The target is a Rieske domain-containing protein from Betaproteobacteria.

Target sequence: MSDLPPPQHWFDVPGAPAPGTLLGLRDTLVDGAACMHTVQTFKLLLLRSGPEVKAYVNRCAHFGVPLAEKQQHLIYTPHTSVSCNVHYAQYRWSDGLCTSGDCEGESLLPIPLEVDAQGHIRIAQDAPTP

Starting antibody Fv, with heavy (HC) and light (LC) chains each numbered sequentially: VH: EVKLHQSGAELVNPGASVKISCKAPGYTSSSIVIEWVKQRPGHGLEWIGEIDLYYGKTNYNEKFKDKATFTADTSSNTAYMQLSSLTSDDSAVYYCAKRPFDYWGQGTTVTVSS VL: DIELTQSPSSMYASLGERVTITCKASQDIQNRLNWFQQKPGKSPKTLIYHADGLDDGVPSRFSGSGSGQDYSLIISSLEFEDMGIYYCLQFLRLPWTFGGGTKLELK

Here is the predicted structure of the unmutated complex.
Amino acid sequence: MSDLPPPQHWFDVPGAPAPGTLLGLRDTLVDGAACMHTVQTFKLLLLRSGPEVKAYVNRCAHFGVPLAEKQQHLIYTPHTSVSCNVHYAQYRWSDGLCTSGDCEGESLLPIPLEVDAQGHIRIAQDAPTP
Amino acid sequence: EVKLHQSGAELVNPGASVKISCKAPGYTSSSIVIEWVKQRPGHGLEWIGEIDLYYGKTNYNEKFKDKATFTADTSSNTAYMQLSSLTSDDSAVYYCAKRPFDYWGQGTTVTVSS
Amino acid sequence: DIELTQSPSSMYASLGERVTITCKASQDIQNRLNWFQQKPGKSPKTLIYHADGLDDGVPSRFSGSGSGQDYSLIISSLEFEDMGIYYCLQFLRLPWTFGGGTKLELK
């Protein structure tokens, strides 16, 4: 059901937080893990690979639903991919590109991040706002 | 809340067909996949196949492609499995489950008379 | 098809004992493995998702581990209600396949 066009950017998603919003600490993320996170009503994924953290809106490109209902349901291969529970569509870790499933060619919505010297993960201060 | 309710037990003659229902009242999502599983005493659990309740896409285990047929009724949130040309090997308990197998129906016992 | 071999096929164990049930896949299944418990006369119940993700309401004495082809379900201290049959399932490649089951009985 889509009475509205699908969002094209993370900041088009209802409830998207402001640039500079603190999302967490890198050291609380296990290397190679993909973690579900929520800021108020905004659902996102944090993916850690060494010192780098990637973030995507927790929204499947095919149906616009979260990739998993619960953290323990979330399917991922460390450093490589994260998958949707509903149709097992596979998204590349590095850029969110759907590489298998009915959504090939579509992508997860990336959220730009900054990680400071203390490991604080924030939405980039110069990120676009709606 | 997700709850799965299956149709009642069936006692059927060899060669007949049976249709088992799996109703998921309370679903509001358009992204539900129903898994079908067979269990015979001494044979464990066997995956028969699955159907996307909204889009109707099916995947069948090759072992069951000539035995089972899946359909769905989105207006009632109900998945169906028809088993055809029944033999004694088809006597089993049949389960439906919602992907990722987080909810299971209560099972439907099919007994093919000898 | 990806085969899952469970060991042991059956076992007896005492209350409080640590129980380990294994599931070996015929190929790397990338942690796409669930564990189920089935008590007599009941539907299966999912215990563990994605190799090590404990389902809500499942006692903390249950845990899952493993990677690649080799996976384990561990009960740290066996209780009366843990009797039943345990199954693993792989969901990497169609058709999805179950292990043959492990029947756990109390001594």

All structures and binding effects here come from computation, and none has been measured.

The binder bearing LC Q30N + LC G53P is predicted to outperform the starting design. In CDR-L1, the shorter asparagine keeps the hydrogen bond that glutamine makes to target T77 and also packs against that residue. In CDR-L2, glycine only grazes Q72 in the target's helix, whereas proline rests its ring on it and probably stiffens the loop as well. Nearby, LC Y49 gains a hydrogen bond to target H73. Either edit could account for the gain, and both go forward in the new baseline.

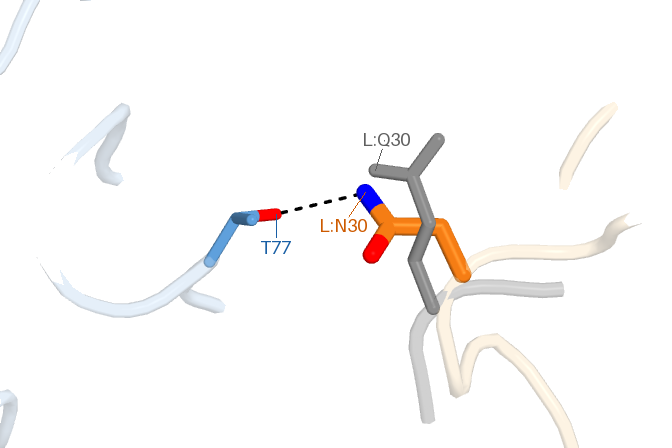
LC Q30N beside target T77, with the old side chain in gray, the new one in orange and target residues in blue. In every panel, a dashed line is a polar contact in that particular model; the text follows the consensus of the predictions, so the two can differ.

With HC V33K + HC D102F, the complex is expected to be far less stable than the baseline's. The CDR-H1 valine sits at the edge of target V86, while the CDR-H3 aspartate packs on target H73, close to the like charge of target E69. Removing that repulsion looks attractive, but the variant has no reliable docking geometry. A long, charged lysine may fit poorly beside V86, or phenylalanine may crowd H73; the pair does not tell us which.

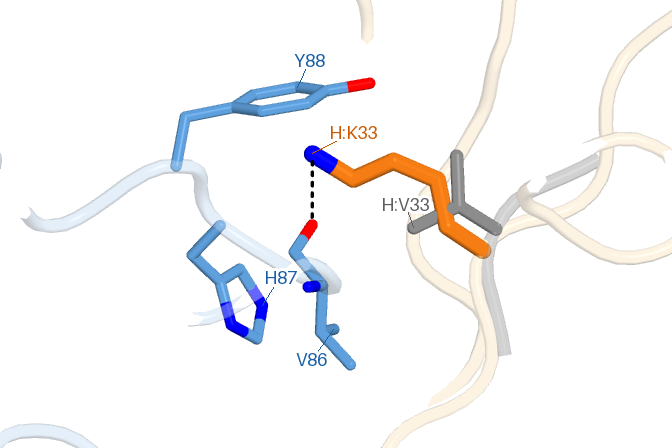
HC V33K with target V86, H87 and Y88.

Against the target, the HC Y55K + LC R32K + LC P53I variant is predicted to perform far worse than the baseline. All three positions are in contact beforehand: HC Y55 lies against target F63, LC P53 against target Q72, and LC R32 packs on target I75 while hydrogen bonding to T77 and S83. Lysine keeps arginine's charge but lacks the flat guanidinium group that can bridge two hydroxyls. The other edits give up an aromatic face and a backbone constraint. With no trustworthy pose for the variant, these remain possible causes only.

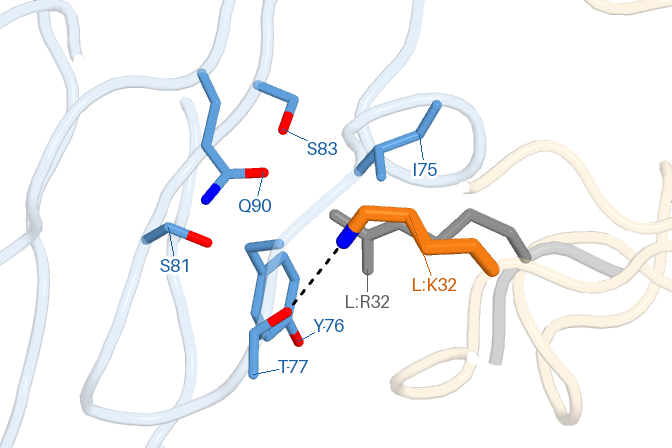
LC R32K among target I75, Y76, T77, S81, S83 and Q90.

For HC Y55K + LC R32K + LC F91Y, the computed comparison with the baseline comes out far worse. Again the binder cannot be placed with confidence. LC F91, in CDR-L3, packs between target I75 and Y88, where an added hydroxyl might find neither room nor a partner. The proline at LC 53 is intact this time, so suspicion falls on the two lysines shared with the previous variant, although neither is tested alone.

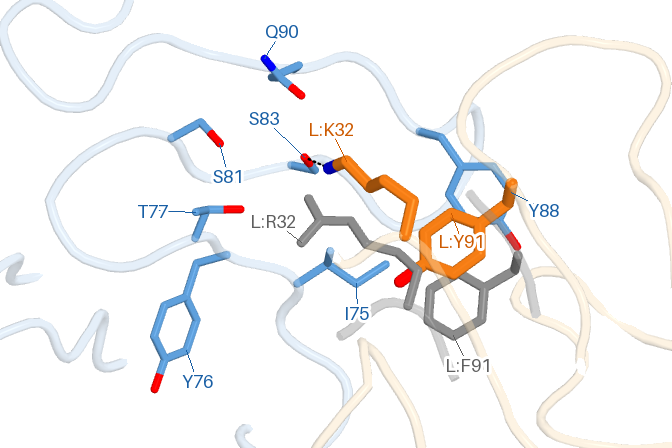
LC R32K and LC F91Y with target I75, Y76, T77, S81, S83, Y88 and Q90.

Following HC Y103F + LC Y49R + LC H50L, the target is predicted to be bound far more weakly than by the baseline. HC Y103 only brushes target K70, but the other two residues are closely engaged. The framework tyrosine LC Y49 packs on target Q72 and H73 and hydrogen bonds to H73, while LC H50 hydrogen bonds to the backbone of target Q72 and L74. Leucine's side chain cannot make such bonds, and arginine replaces a rigid ring with a flexible charge. No convincing pose emerges, plausibly because the hold on this helix is disrupted.

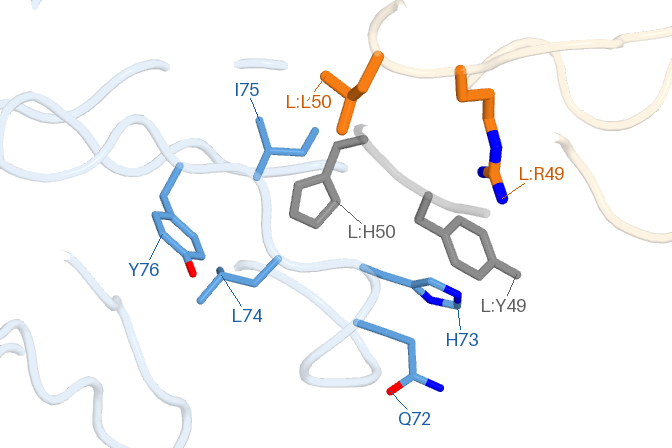
LC H50L and LC Y49R alongside target Q72, H73, L74, I75 and Y76.

Set against the baseline, the LC N30Q + LC W96F variant is judged about equivalent in predicted binding. The restored glutamine makes no lasting contact, so the hydrogen bond and packing with target T77 are lost. In CDR-L3, phenylalanine packs on target Y88 as tryptophan does. Unless the two effects cancel, the contact from LC 30 is dispensable and a smaller aromatic ring suffices at LC 96. The baseline stays unchanged.

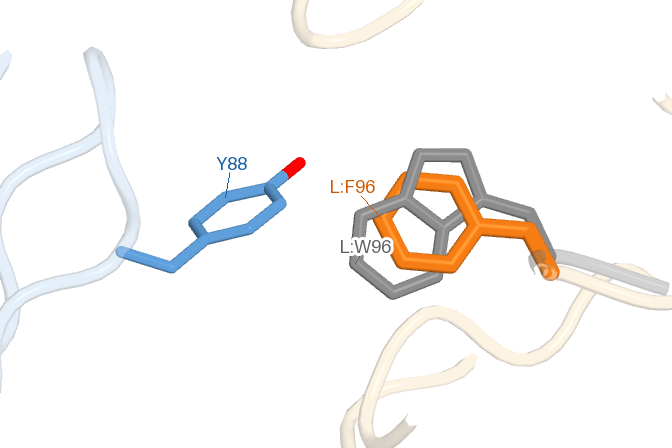
LC W96F next to target Y88.

The binder bearing LC D55S is predicted to underperform the baseline by a wide margin. This CDR-L2 aspartate makes only marginal contact with target Q72, yet with serine in its place the docking becomes uncertain. The contacts do not explain so large an effect. The carboxylate may help organize the loop, including its neighbor LC D56, which in the starting design forms a salt bridge with target K70.

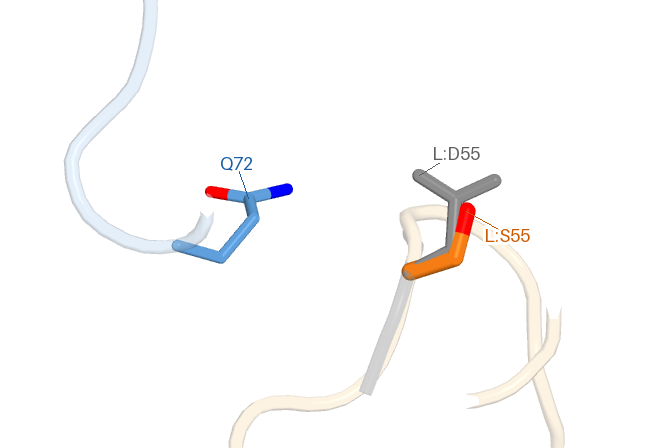
LC D55S near target Q72.

If the binder acquires HC S30T + LC R32K + LC H50S, the modelled complex becomes far less stable. HC S30 is only just within reach of target V65, so an extra methyl group there seems the least likely cause. The LC edits alter both the arginine that bonds to target T77 and S83 and the histidine that bonds to the target backbone, which serine may be too short to reach. There is no dependable pose to check this against. Every variant carrying LC R32K fares badly, though always in the company of other edits.

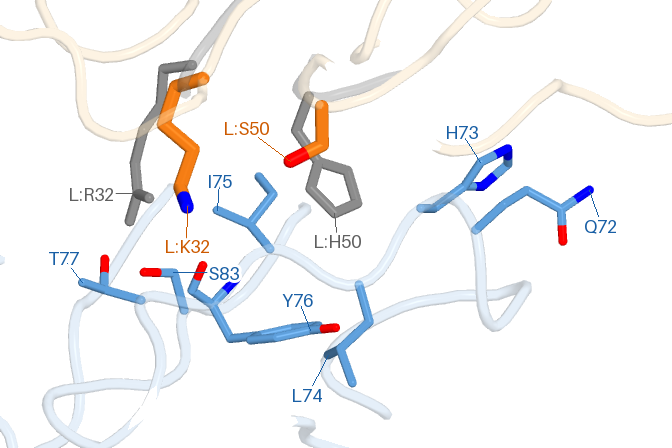
LC R32K and LC H50S, with the variant laid onto the earlier design's pose, beside target Q72, H73, L74, I75, Y76, T77 and S83.

The LC H50F variant performs far worse than the baseline in the prediction. Phenylalanine packs on target I75, but it has no ring nitrogens to maintain the hydrogen bonds to the backbone of Q72 and L74. The whole binder shifts, and the consequences reach the other chain. HC D52 loses its hydrogen bond to target H87 and packs on F63 instead, HC K57 loses its salt bridge with target D102, and HC R99 no longer packs on target Y88. This single edit suggests that the histidine's polar contacts set the binder's register, which also fits the poor results of the variants with leucine or serine here.

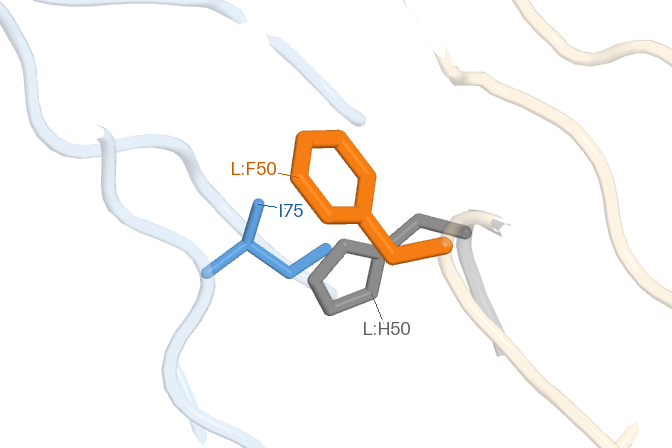
LC H50F at target I75, with the old binder laid onto the new pose.

For HC S30P, the computed comparison with the baseline comes out better. Where serine scarcely reaches target V65, proline packs against it. A small nonpolar ring suits this hydrophobic loop residue, and it may also hold CDR-H1 in a useful conformation. The gain belongs to this edit alone, and it joins the baseline.

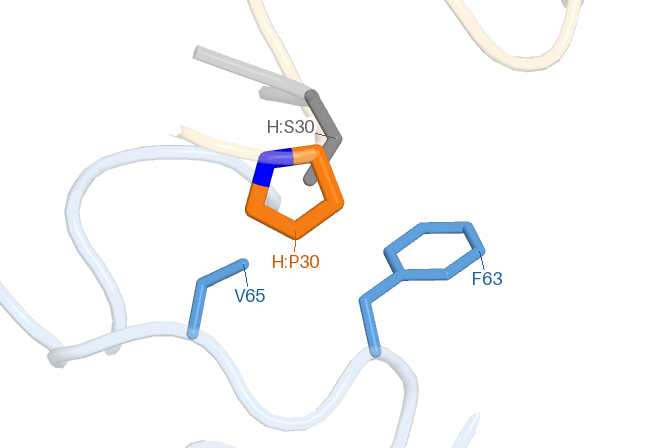
HC S30P near target F63 and V65.

After HC I32L + LC D52N, the target is expected to be bound better than by the baseline. Neither position, in CDR-H1 and CDR-L2 respectively, has a steady contact with the target before or after, so the contacts offer no explanation. Leucine might settle the loop differently, or the loss of a negative charge might help indirectly. Both edits are kept.

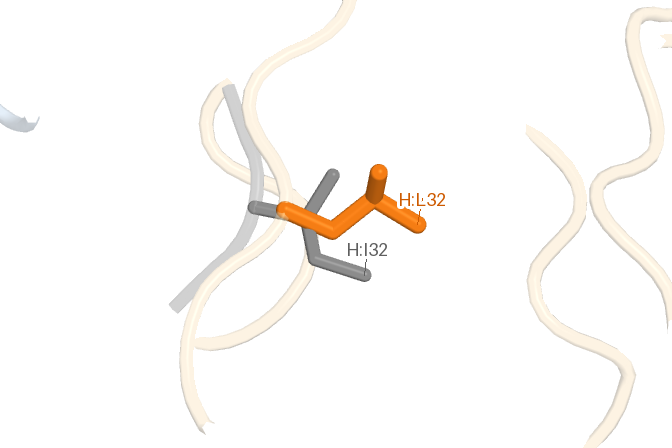
HC I32L, with no target residue close enough to be drawn.

Weighed against that baseline, HC L53V + LC L94Y is judged about the same in predicted binding. These CDR-H2 and CDR-L3 side chains make no sustained contact with the target in either form. Trimming one and enlarging the other appears to be tolerated, and the pair is not adopted.

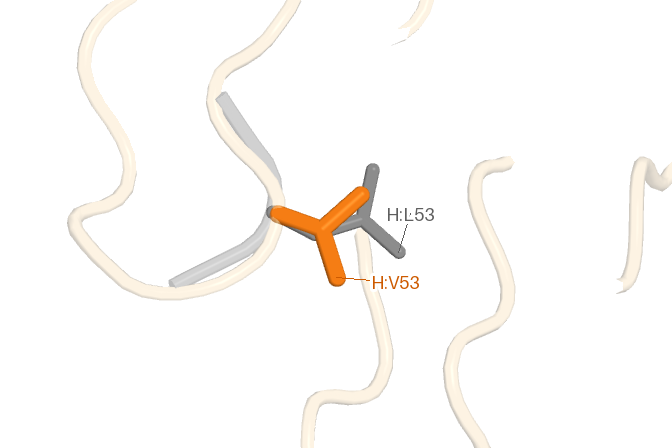
HC L53V, with no target residue near enough to be shown.

The binder bearing HC S29G + HC Y55R + LC L94Y is predicted to outperform the baseline. Glycine gives up serine's glancing contact with target E69, and the tyrosine at LC 94 again stays clear of the target. In CDR-H2, arginine takes over the packing on target F63, where its planar, charged end could make a cation–π interaction. The earlier lysine here lacks that flat surface, though its accompanying edits may explain the poor results. HC R99 also gains a hydrogen bond to target Y88. The arginine at HC 55 is a plausible contributor, but it is not isolated, and all three edits enter the baseline.

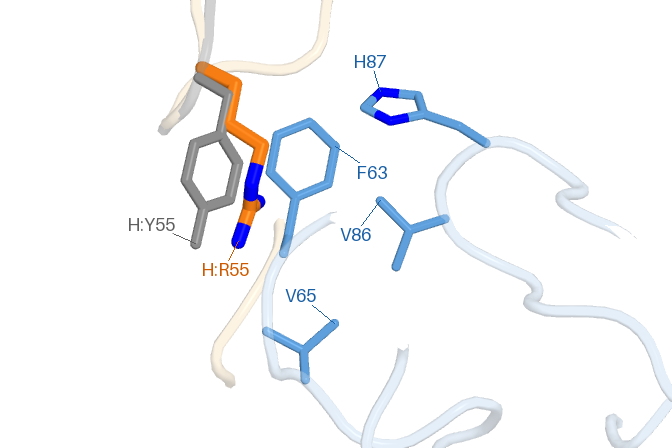
HC Y55R with target F63, V65, V86 and H87.

With HC Y27H + LC N30G + LC L54F, the modelled complex is far less stable than the baseline's. HC Y27, in CDR-H1, hydrogen bonds to target E69, which the shorter histidine only skims. LC N30 is by now only lightly touching target T77, and glycine loses even that. LC 54 remains at the fringe of target Q72 as either leucine or phenylalanine. Three further hydrogen bonds disappear: HC R99 to target Y88, LC Y49 to target H73, and LC H50 to the backbone of target Q72. The damage thus spreads beyond the edited positions and cannot be assigned to any one of them.

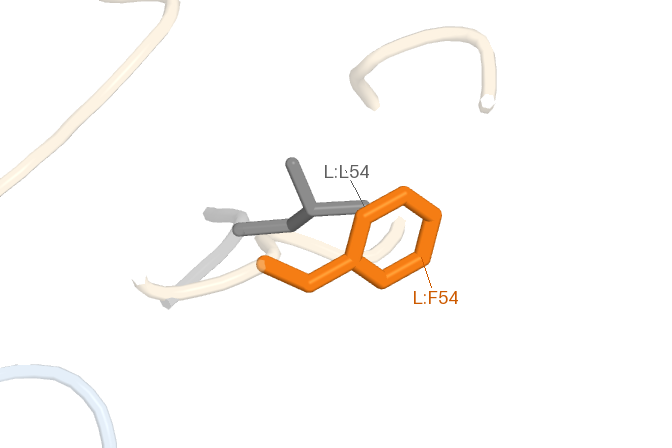
LC L54F, with no target residue close enough to be drawn.

The best design overall is therefore the baseline carrying HC S29G + HC S30P + HC I32L + HC Y55R + LC Q30N + LC D52N + LC G53P + LC L94Y. It is predicted to bind far better than the starting design, with a confidently modelled interface.

Its sequence is: VH: EVKLHQSGAELVNPGASVKISCKAPGYTGPSLVIEWVKQRPGHGLEWIGEIDLYRGKTNYNEKFKDKATFTADTSSNTAYMQLSSLTSDDSAVYYCAKRPFDYWGQGTTVTVSS VL: DIELTQSPSSMYASLGERVTITCKASQDINNRLNWFQQKPGKSPKTLIYHANPLDDGVPSRFSGSGSGQDYSLIISSLEFEDMGIYYCLQFLRYPWTFGGGTKLELK

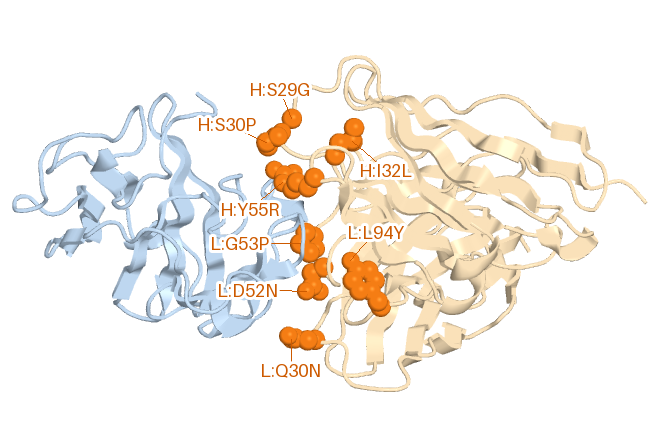
The whole final complex, with the target in pale blue, the binder in pale orange and the side chains that differ from the start as orange spheres.

The predictions favor a binder whose CDR-L2 region closely fits the target's Q72–H73 helix. That means histidine at LC 50 for the backbone bonds, tyrosine at LC 49 against both helix residues, proline at LC 53 on Q72, and aspartate at LC 56 for K70 and Q72. Aspartate at LC 55 is also preferred, despite its minimal contact. On the target's strands, the models favor aromatic rings at LC 91 and LC 96 around I75 and Y88, and arginine at LC 32 reaching S83.

On the heavy chain, the favored arrangement has HC R99 bonding to target Y88 and the V86 backbone, HC P100 on target H73, HC D52 bonding to target H87, and HC Y27 and HC K98 meeting target E69. The hydrophobic loop residues are best met by proline at HC 30 for V65 and a flat side chain, arginine or tyrosine, at HC 55 for F63.

The clearest things to avoid are trading the hydrogen bonds of LC H50 for hydrophobic bulk and replacing LC D55 with serine. Lysine at LC 32, HC 33 or HC 55 and phenylalanine at HC 102 are also suspect, though they appear only in combinations. The predicted gains come from modest edits around a conserved set of hydrogen bonds and aromatic contacts.